# Antibody variants against Na(+)-translocating NADH-quinone reductase subunit B

The target was Na(+)-translocating NADH-quinone reductase subunit B, from Gammaproteobacteria.

Target sequence: MIKFLMSSIAKQPISIDKLEVQSFEMNVYLVKLHTLHSAGFVYDKNDRPMRFHNSQQVRDAFEQCDVKEAVMVHDSPYDEMVGNPNKAEQSTEMPFSMQQPY

Starting antibody Fv, numbered sequentially along each chain: VH: EVQLVESGAEVKKPGSSVKVSCKASGGDFKYYAISWVRQAPGQGLEWMGRIVPFTDVTRYAQKFQGRVTITADESTSTAYMELSSLRSEDTAVYYCARSNDDGSRWVLAYWGQGTTVTVSS VL: QSALTQPASVSGSLGQSVTISCTGTSSNIGGYDSVSWYQQHPGKAPNLMIYDSKRASGVSNRFSGSKSGNTASLTISGLQAEDEADYYCSSPTNRFDLVFGGGTKLTVL

The two are predicted to dock like this:
């Protein structure tokens, strides 16, 4: 996986094959991008995973990008506490609209 | 209460640049869009562009593309608009405006007092 | 050049109702629910009145907004002298710009 700098994307919009909004607790979302040759999380200018606090912030941040598919990914509420070796198999993907909020 | 305070009036010559500041207080600055809107004397409102500070995502109206630069400084809660290659028709009041509390960038809920920029030879 | 068309002026008598129209296209008003209305008194900054057909905080219930197809409407009932002002509509576009109407001067007779 590589790091996608939000500041670089803001300057030079990219084509995104799949955008994953990874929902965590307490209004914390991380964004993982899949491009033709790369995949990775979006990072802020302090080299930390960028924290989005609602869905609209994600839509706004990538509005100029060509996003072909977007999903909301919600991990099992117990995945961090139980040490389940099949954590990824418990994740649920839901369609996520990049269009205006309803 | 969210408040936006803009820098003072400016008198400029054609061909120069102007940079207007917009200091925000009373809210969380970095998550909300700051737009710039101008109004020439006796004319309507004209959207120039916006920035979302924490992502640095900017958008400029086509009319101003290439002449306007909008930036934000999270550490001082201040947005800036710089307009270059000034002409007499750039004489206007320049407003900054912040999006409403639900974060919608299309809704300009809080407005600065306006900065008068006069371009004369 | 305004992308949204408003009448240049509208008038109404005290206590009456007026409606201000704002007409765009499918690439702005017709495609988005995020139509806003701003009131501006002379020498002052604009003030948000209506967004997404809702009243902004502190705005009298005499003000209401609606939208049908490519046309948004601001209705002001029970006209008062202080309602005399300029009114602007705004909408996003499919190019992610915000556009304003040309403005409507409301005169209260």
């Amino acid at each position: 996986m590589i790091k996608f700098l939000m500041s670089s994307i803001a300057k030079q919009p990219i084509s995104i094959d799949k955008l994953e909004v990874q929902s965590f607790e307490m209004n914390v979302y991380l964004v993982k991008l899949h491009t033709l040759h790369s995949a990775g999380f979006v990072y802020d200018k302090n080299d930390r995973p960028m924290r989005f606090h609602n869905s609209q912030q994600v839509r706004d941040a990538f509005e100029q990008c060509d996003v072909k598919e977007a999903v909301m990914v919600h991990d099992s509420p117990y995945d961090e506490m139980v040490g389940n070796p099949n954590k990824a198999e418990q994740s649920t993907e839901m369609p996520f609209s990049m269009q205006q909020p309803y | 209460e969210v408040q936006l305070v803009e820098s003072g009036a400016e008198v400029k010559k054609p061909g120069s640049s102007v940079k207007v500041s917009c200091k925000a207080s009373g809210g969380d600055f970095k998550y909300y869009a700051i737009s710039w809107v101008r109004q020439a004397p006796g004319q309507g409102l004209e959207w120039m562009g916006r920035i979302v500070p924490f992502t640095d995502v900017t958008r400029y109206a086509q009319k101003f593309q290439g002449r306007v630069t909008i930036t934000a400084d999270e550490s001082t809660s201040t947005a800036y608009m710089e307009l270059s290659s000034l002409r007499s028709e750039d004489t206007a009041v320049y407003y900054c405006a912040r999006s409403n509390d639900d974060g919608s960038r299309w809704v300009l809920a809080y407005w600065g007092q306006g900065t008068t920029v006069t371009v004369s030879s | 050049q305004s992308a949204l068309t408003q009448p240049a002026s509208v008038s109404g008598s005290l206590g009456q109702s007026v409606t201000i129209s704002c007409t765009g296209t499918s690439s702005n008003i017709g495609g988005y629910d995020s139509v806003s209305w701003y009131q501006q008194h002379p020498g002052k900054a604009p003030n948000l009145m209506i967004y997404d057909s809702k009243r902004a905080s502190g705005v009298s219930n005499r003000f209401s907004g609606s939208k049908s197809g490519n046309t948004a409407s601001l209705t002001i009932s029970g006209l008062q002298a202080e309602d005399e002002a300029d009114y602007y509509c705004s909408s996003p576009t499919n190019r992610f710009d915000l556009v304003f109407g040309g403005g409507t001067k409301l005169t209260v007779l």

All the structures and outcomes described here were computed, and none was measured in an experiment.

## 1. Heavy T55→W

Heavy T55→W likely made the antibody a looser binder than the starting design, which remained the incumbent. The threonine, in CDR-H2, had rested against target M6 and A61. With tryptophan there, the complex could not be modelled reliably. A plausible reading is that the bulky indole did not fit a space suited to a small side chain.

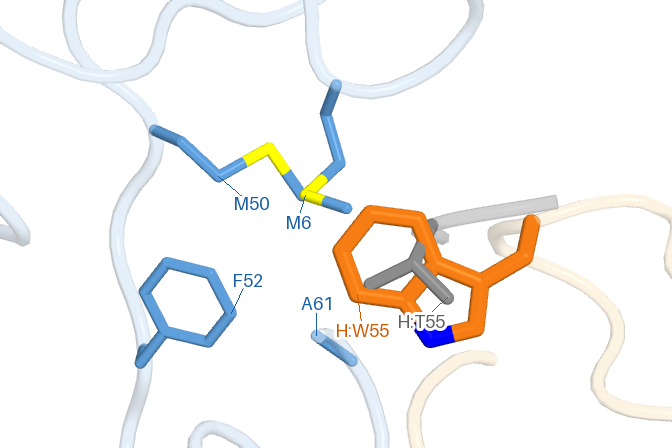
Heavy T55→W, with the old side chain in gray, the new one in orange, and target M6, M50, F52 and A61 in blue. These views use one predicted model apiece and draw its polar contacts as dashes; only those that persist from model to model count as bonds in the text.

## 2. Heavy R59→S

The replacement was heavy R59→S, and its predicted effect was a looser hold on the target. This CDR-H2 arginine had only grazed target Q64, yet the serine variant had no dependable binding orientation. So faint a contact does not explain the loss. Arginine stayed.

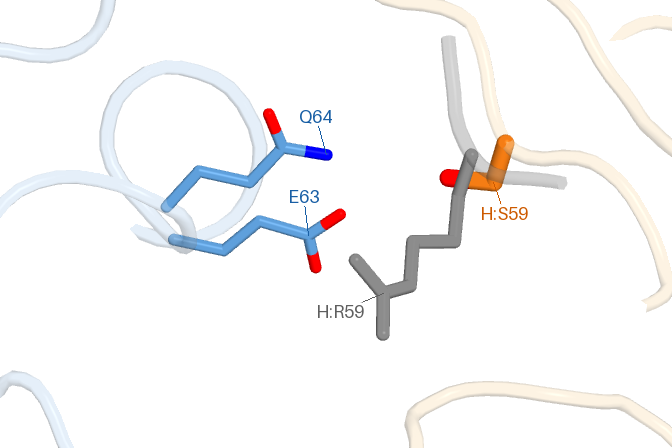
Heavy R59→S beside target E63 and Q64.

## 3. Heavy R105→L

With the incumbent as the baseline, heavy R105→L lowered the computed affinity. From CDR-H3, the arginine had lain against target D60 and formed salt bridges with both D60 and E63. Leucine has no charge to offer those carboxylates, which probably explains why the variant could not be placed on the target with confidence. It was set aside.

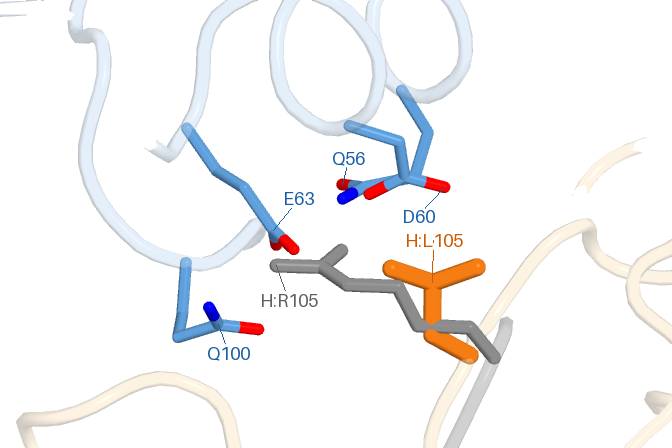
Heavy R105→L laid onto the earlier design's pose, with target Q56, D60, E63 and Q100.

## 4. Heavy D56→E

The heavy D56→E variant was predicted to bind more strongly than the incumbent, and took its place. Both acids formed a salt bridge from CDR-H2 to target K45, so the kind of contact was unchanged. Glutamate is longer by one methylene, and the extra reach may have let it meet the lysine with less strain.

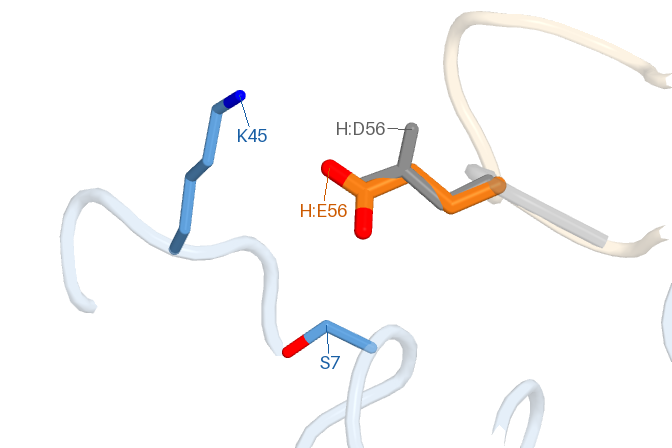
Heavy D56→E with target S7 and K45.

## 5. Heavy Y31→E

For heavy Y31→E, binding was expected to fall. The CDR-H1 tyrosine had both leaned on target H53 and hydrogen-bonded to it. Glutamate kept a hydrogen bond to H53 and added one to target Q57, while light F96 gained contact with target Q100. The packing against the histidine was gone, however, and the new contacts apparently did not make up for it. Tyrosine was retained.

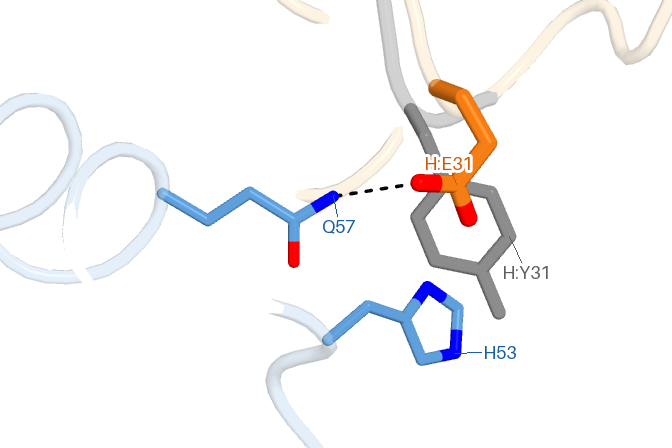
Heavy Y31→E next to target H53 and Q57.

## 6. Heavy T55→P

Heavy T55→P yielded a binder modelled to grip the target far less firmly than the incumbent. Where threonine had fitted against target M6 and A61, proline left no trustworthy picture of the complex. Proline restricts the backbone and lacks an amide hydrogen, so it may have distorted CDR-H2. Together with the tryptophan result, this suggested a position sensitive to both bulk and loop shape, and threonine stayed.

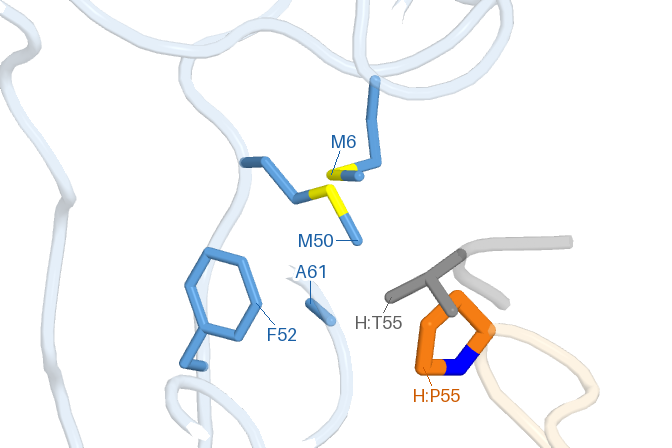
Heavy T55→P among target M6, M50, F52 and A61.

## 7. Heavy S104→Y

Heavy S104→Y likely made the antibody a looser binder than the incumbent. The CDR-H3 serine had just brushed target Q100, and the much larger tyrosine found no lasting contact with the target. Light F96 did pick up packing against Q100. These small shifts leave the decline unexplained, and the replacement was dropped.

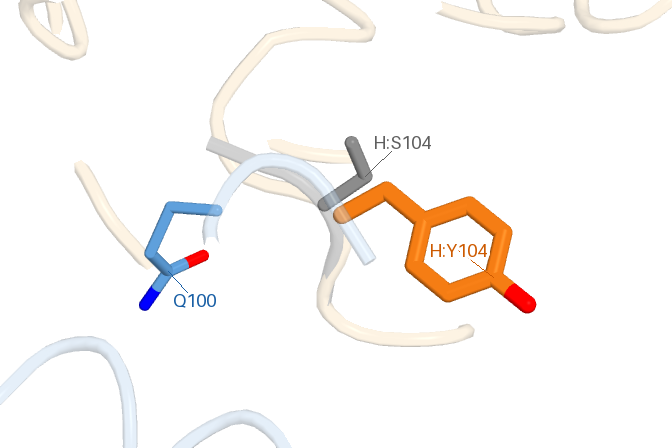
Heavy S104→Y near target Q100.

## 8. Heavy V57→A

With heavy V57→A, the computed hold on the target became much looser. The CDR-H2 valine had nestled against target A10 and A61, both in helices, and the alanine variant settled into no reliable arrangement. Target alanines offer only short methyl groups, so valine's branches were probably needed to fill the gap between the surfaces. Valine was kept.

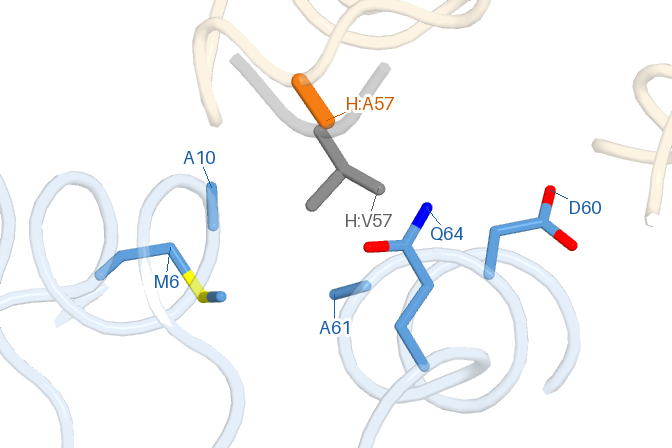
Heavy V57→A with target M6, A10, D60, A61 and Q64.

## 9. Heavy F54→Y

Relative to the incumbent, heavy F54→Y reduced predicted affinity. The CDR-H2 phenylalanine had pressed against target M50, F52 and Q57. Tyrosine still touched M50, and it now lay against target R51 and hydrogen-bonded to its backbone, but it lost F52 and Q57. Satisfying the added hydroxyl may have drawn the ring out of a better seat. Phenylalanine remained.

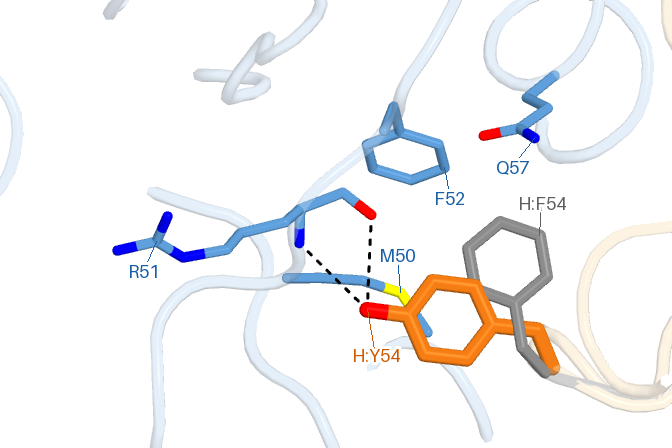
Heavy F54→Y alongside target M50, R51, F52 and Q57.

## 10. Light F96→L

The light F96→L variant showed stronger modelled binding than the incumbent and was carried forward, together with heavy E56. Before and after, this CDR-L3 residue sat against target E63. A smaller aliphatic side chain may have fitted more comfortably beside a glutamate that also engaged heavy R50 and R105, although the contacts alone do not reveal the reason.

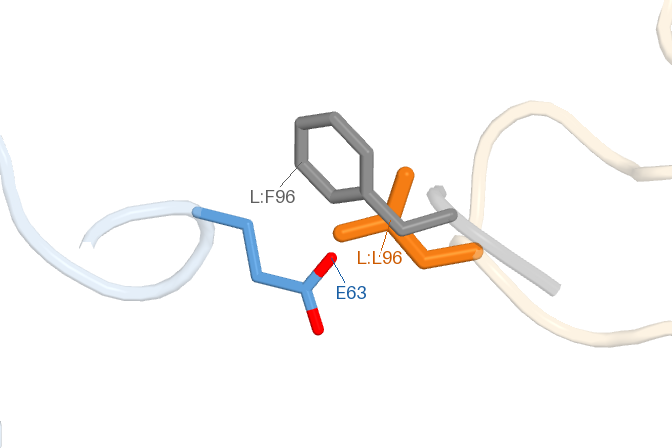
Light F96→L beside target E63.

## 11. Heavy R105→K

For heavy R105→K, binding was expected to rise, and this variant became the incumbent. By this stage the arginine had a hydrogen bond to target Q100, in addition to its packing against target D60 and its salt bridges to D60 and E63. Lysine preserved all of these, and neighbouring heavy W106 gained contact with target P101. The more compact charged tip perhaps satisfied the acids while letting CDR-H3 settle more favorably.

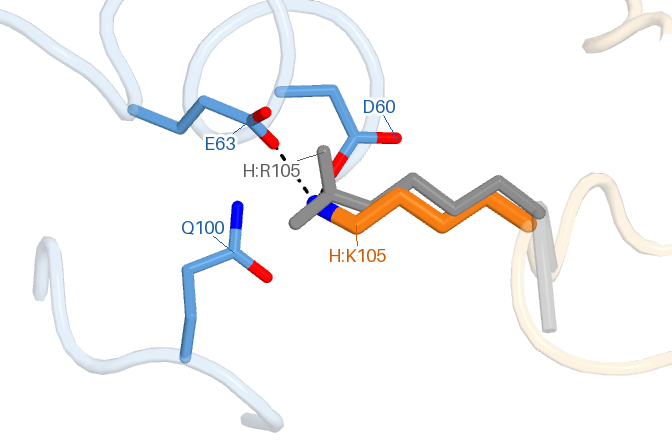
Heavy R105→K with target D60, E63 and Q100.

## 12. Heavy Y31→F

Heavy Y31→F gave a binder predicted to grip much less firmly than the incumbent. The ring still rested on target H53, but the hydrogen bond disappeared along with the hydroxyl. This complemented the glutamate variant, which had kept a hydrogen bond and lost the packing. The histidine seemed to call for both at once, and tyrosine again stayed.

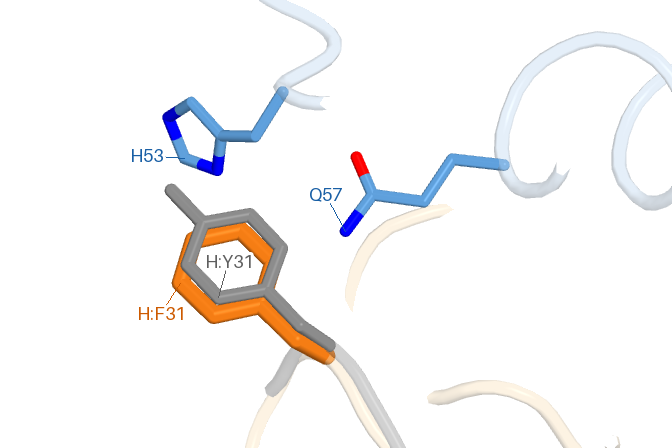
Heavy Y31→F near target H53 and Q57.

## 13. Heavy R50→I

Heavy R50→I likely made the antibody a far looser binder than the incumbent, and was not adopted. The CDR-H2 arginine had formed a salt bridge with target E63, whereas the isoleucine variant produced no convincing complex. A short, nonpolar side chain cannot make that ion pair, and the positive charge at heavy K105 was apparently not enough to compensate.

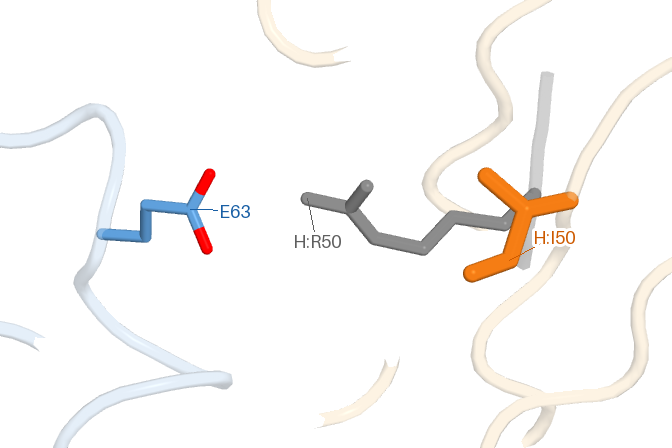
Heavy R50→I next to target E63.

## 14. Heavy K105→P

The replacement was heavy K105→P, and the modelled hold loosened sharply. Lysine had tied CDR-H3 to target D60, E63 and Q100, while with proline the antibody's placement became uncertain. Proline removed both the charge and the hydrogen-bond donor, and it may also have bent the loop. The incumbent stood.

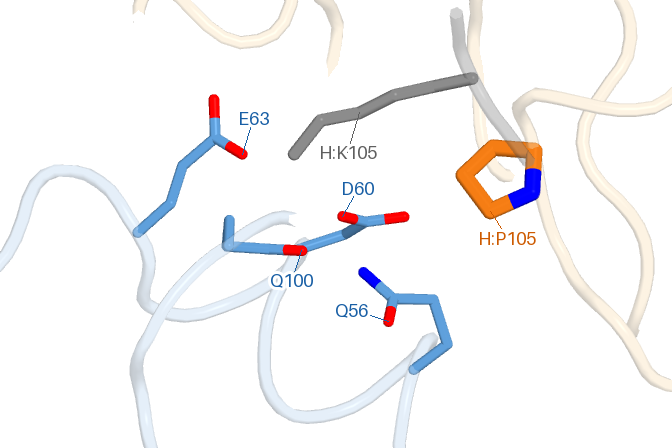
Heavy K105→P among target Q56, D60, E63 and Q100.

## 15. Heavy K105→A

Against the incumbent, heavy K105→A greatly lowered computed affinity. The antibody took up a different position, with the alanine touching target D47 and making a backbone-to-backbone hydrogen bond with target N46. The lysine's links to target D60, E63 and Q100 were all lost. Since alanine places little constraint on a backbone, this pointed to the long, charged side chain as an anchor for the original orientation. Lysine was kept.

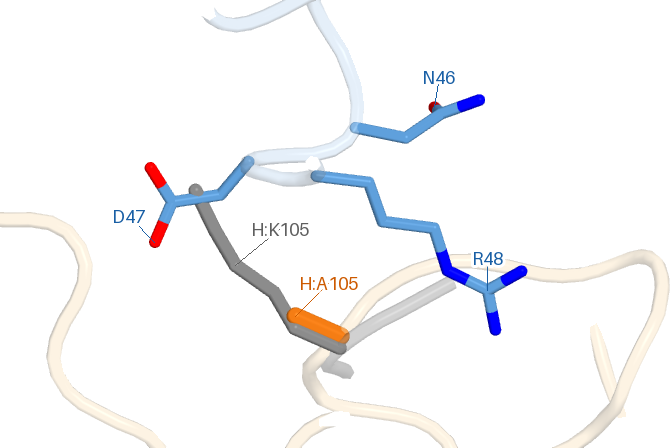
Heavy K105→A, with the old binder laid onto the new pose, beside target N46, D47 and R48.

## 16. Light D33→N

The light D33→N variant was predicted to bind about on par with the incumbent. Neither aspartate nor asparagine made persistent contact with the target from this CDR-L1 position, which was consistent with the charge mattering little there. The incumbent was left unchanged.

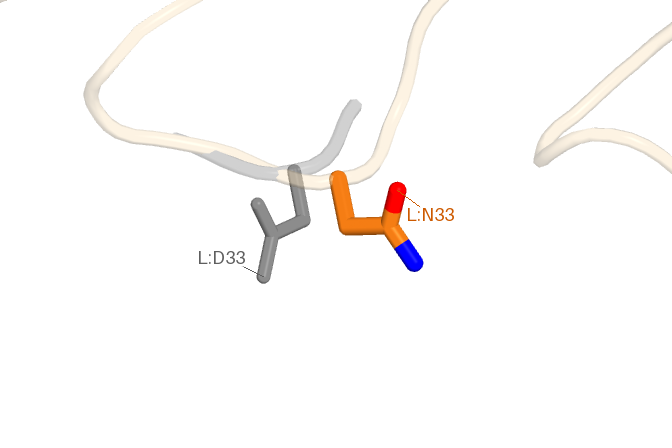
Light D33→N, with no target residue close enough to be drawn.

## The best design

The best design overall was variant 11, combining heavy D56→E/R105→K with light F96→L. It was predicted to bind far better than the starting design, and its interface was modelled with confidence. Each of its replacements was conservative, keeping the residue's charge or nonpolar character while changing its size and shape.

Its sequence: VH: EVQLVESGAEVKKPGSSVKVSCKASGGDFKYYAISWVRQAPGQGLEWMGRIVPFTEVTRYAQKFQGRVTITADESTSTAYMELSSLRSEDTAVYYCARSNDDGSKWVLAYWGQGTTVTVSS VL: QSALTQPASVSGSLGQSVTISCTGTSSNIGGYDSVSWYQQHPGKAPNLMIYDSKRASGVSNRFSGSKSGNTASLTISGLQAEDEADYYCSSPTNRLDLVFGGGTKLTVL

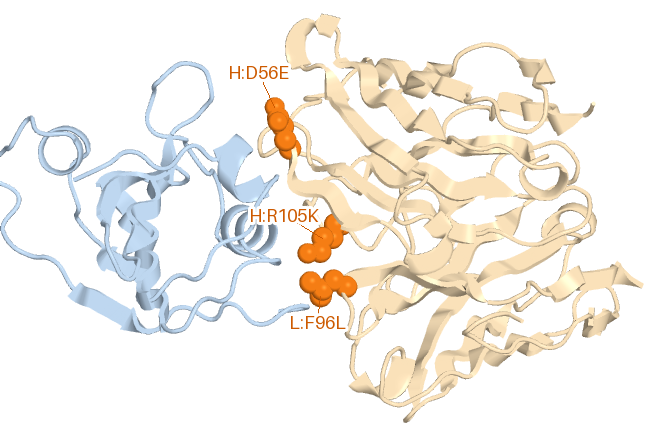
The whole final complex, with the target in pale blue, the binder in pale orange, and the side chains that differ from the start as orange spheres.

## What this target wants from a binder

The predictions favored matched charges. Target D60 and E63 were best met by lysine at heavy 105, with heavy R50 also pairing with E63, and every uncharged replacement tried at those two positions fared worse. Opposite target K45, glutamate was preferred to aspartate at heavy 56.

Around those charges, the predictions favored closely fitted side chains: phenylalanine at heavy 54 against target M50, F52 and Q57, a small threonine at heavy 55 against M6 and A61, and a branched valine at heavy 57 against A10, A61 and E63. Heavy 31 did best with tyrosine, which offered target H53 both a ring and a hydroxyl, and light 96 did better with leucine than with phenylalanine. In the best design, heavy T58 also made a backbone hydrogen bond to target Q64, and heavy W106, light Y32 and light P92 gathered around target P101, though none of these positions was varied.

The computed outcomes argued against proline at heavy 55 or 105, large aromatics at heavy 55 or 104, and trimming heavy V57 or R59. They also warned against treating phenylalanine and tyrosine as interchangeable, since the hydroxyl was favored at heavy 31 and disfavored at heavy 54.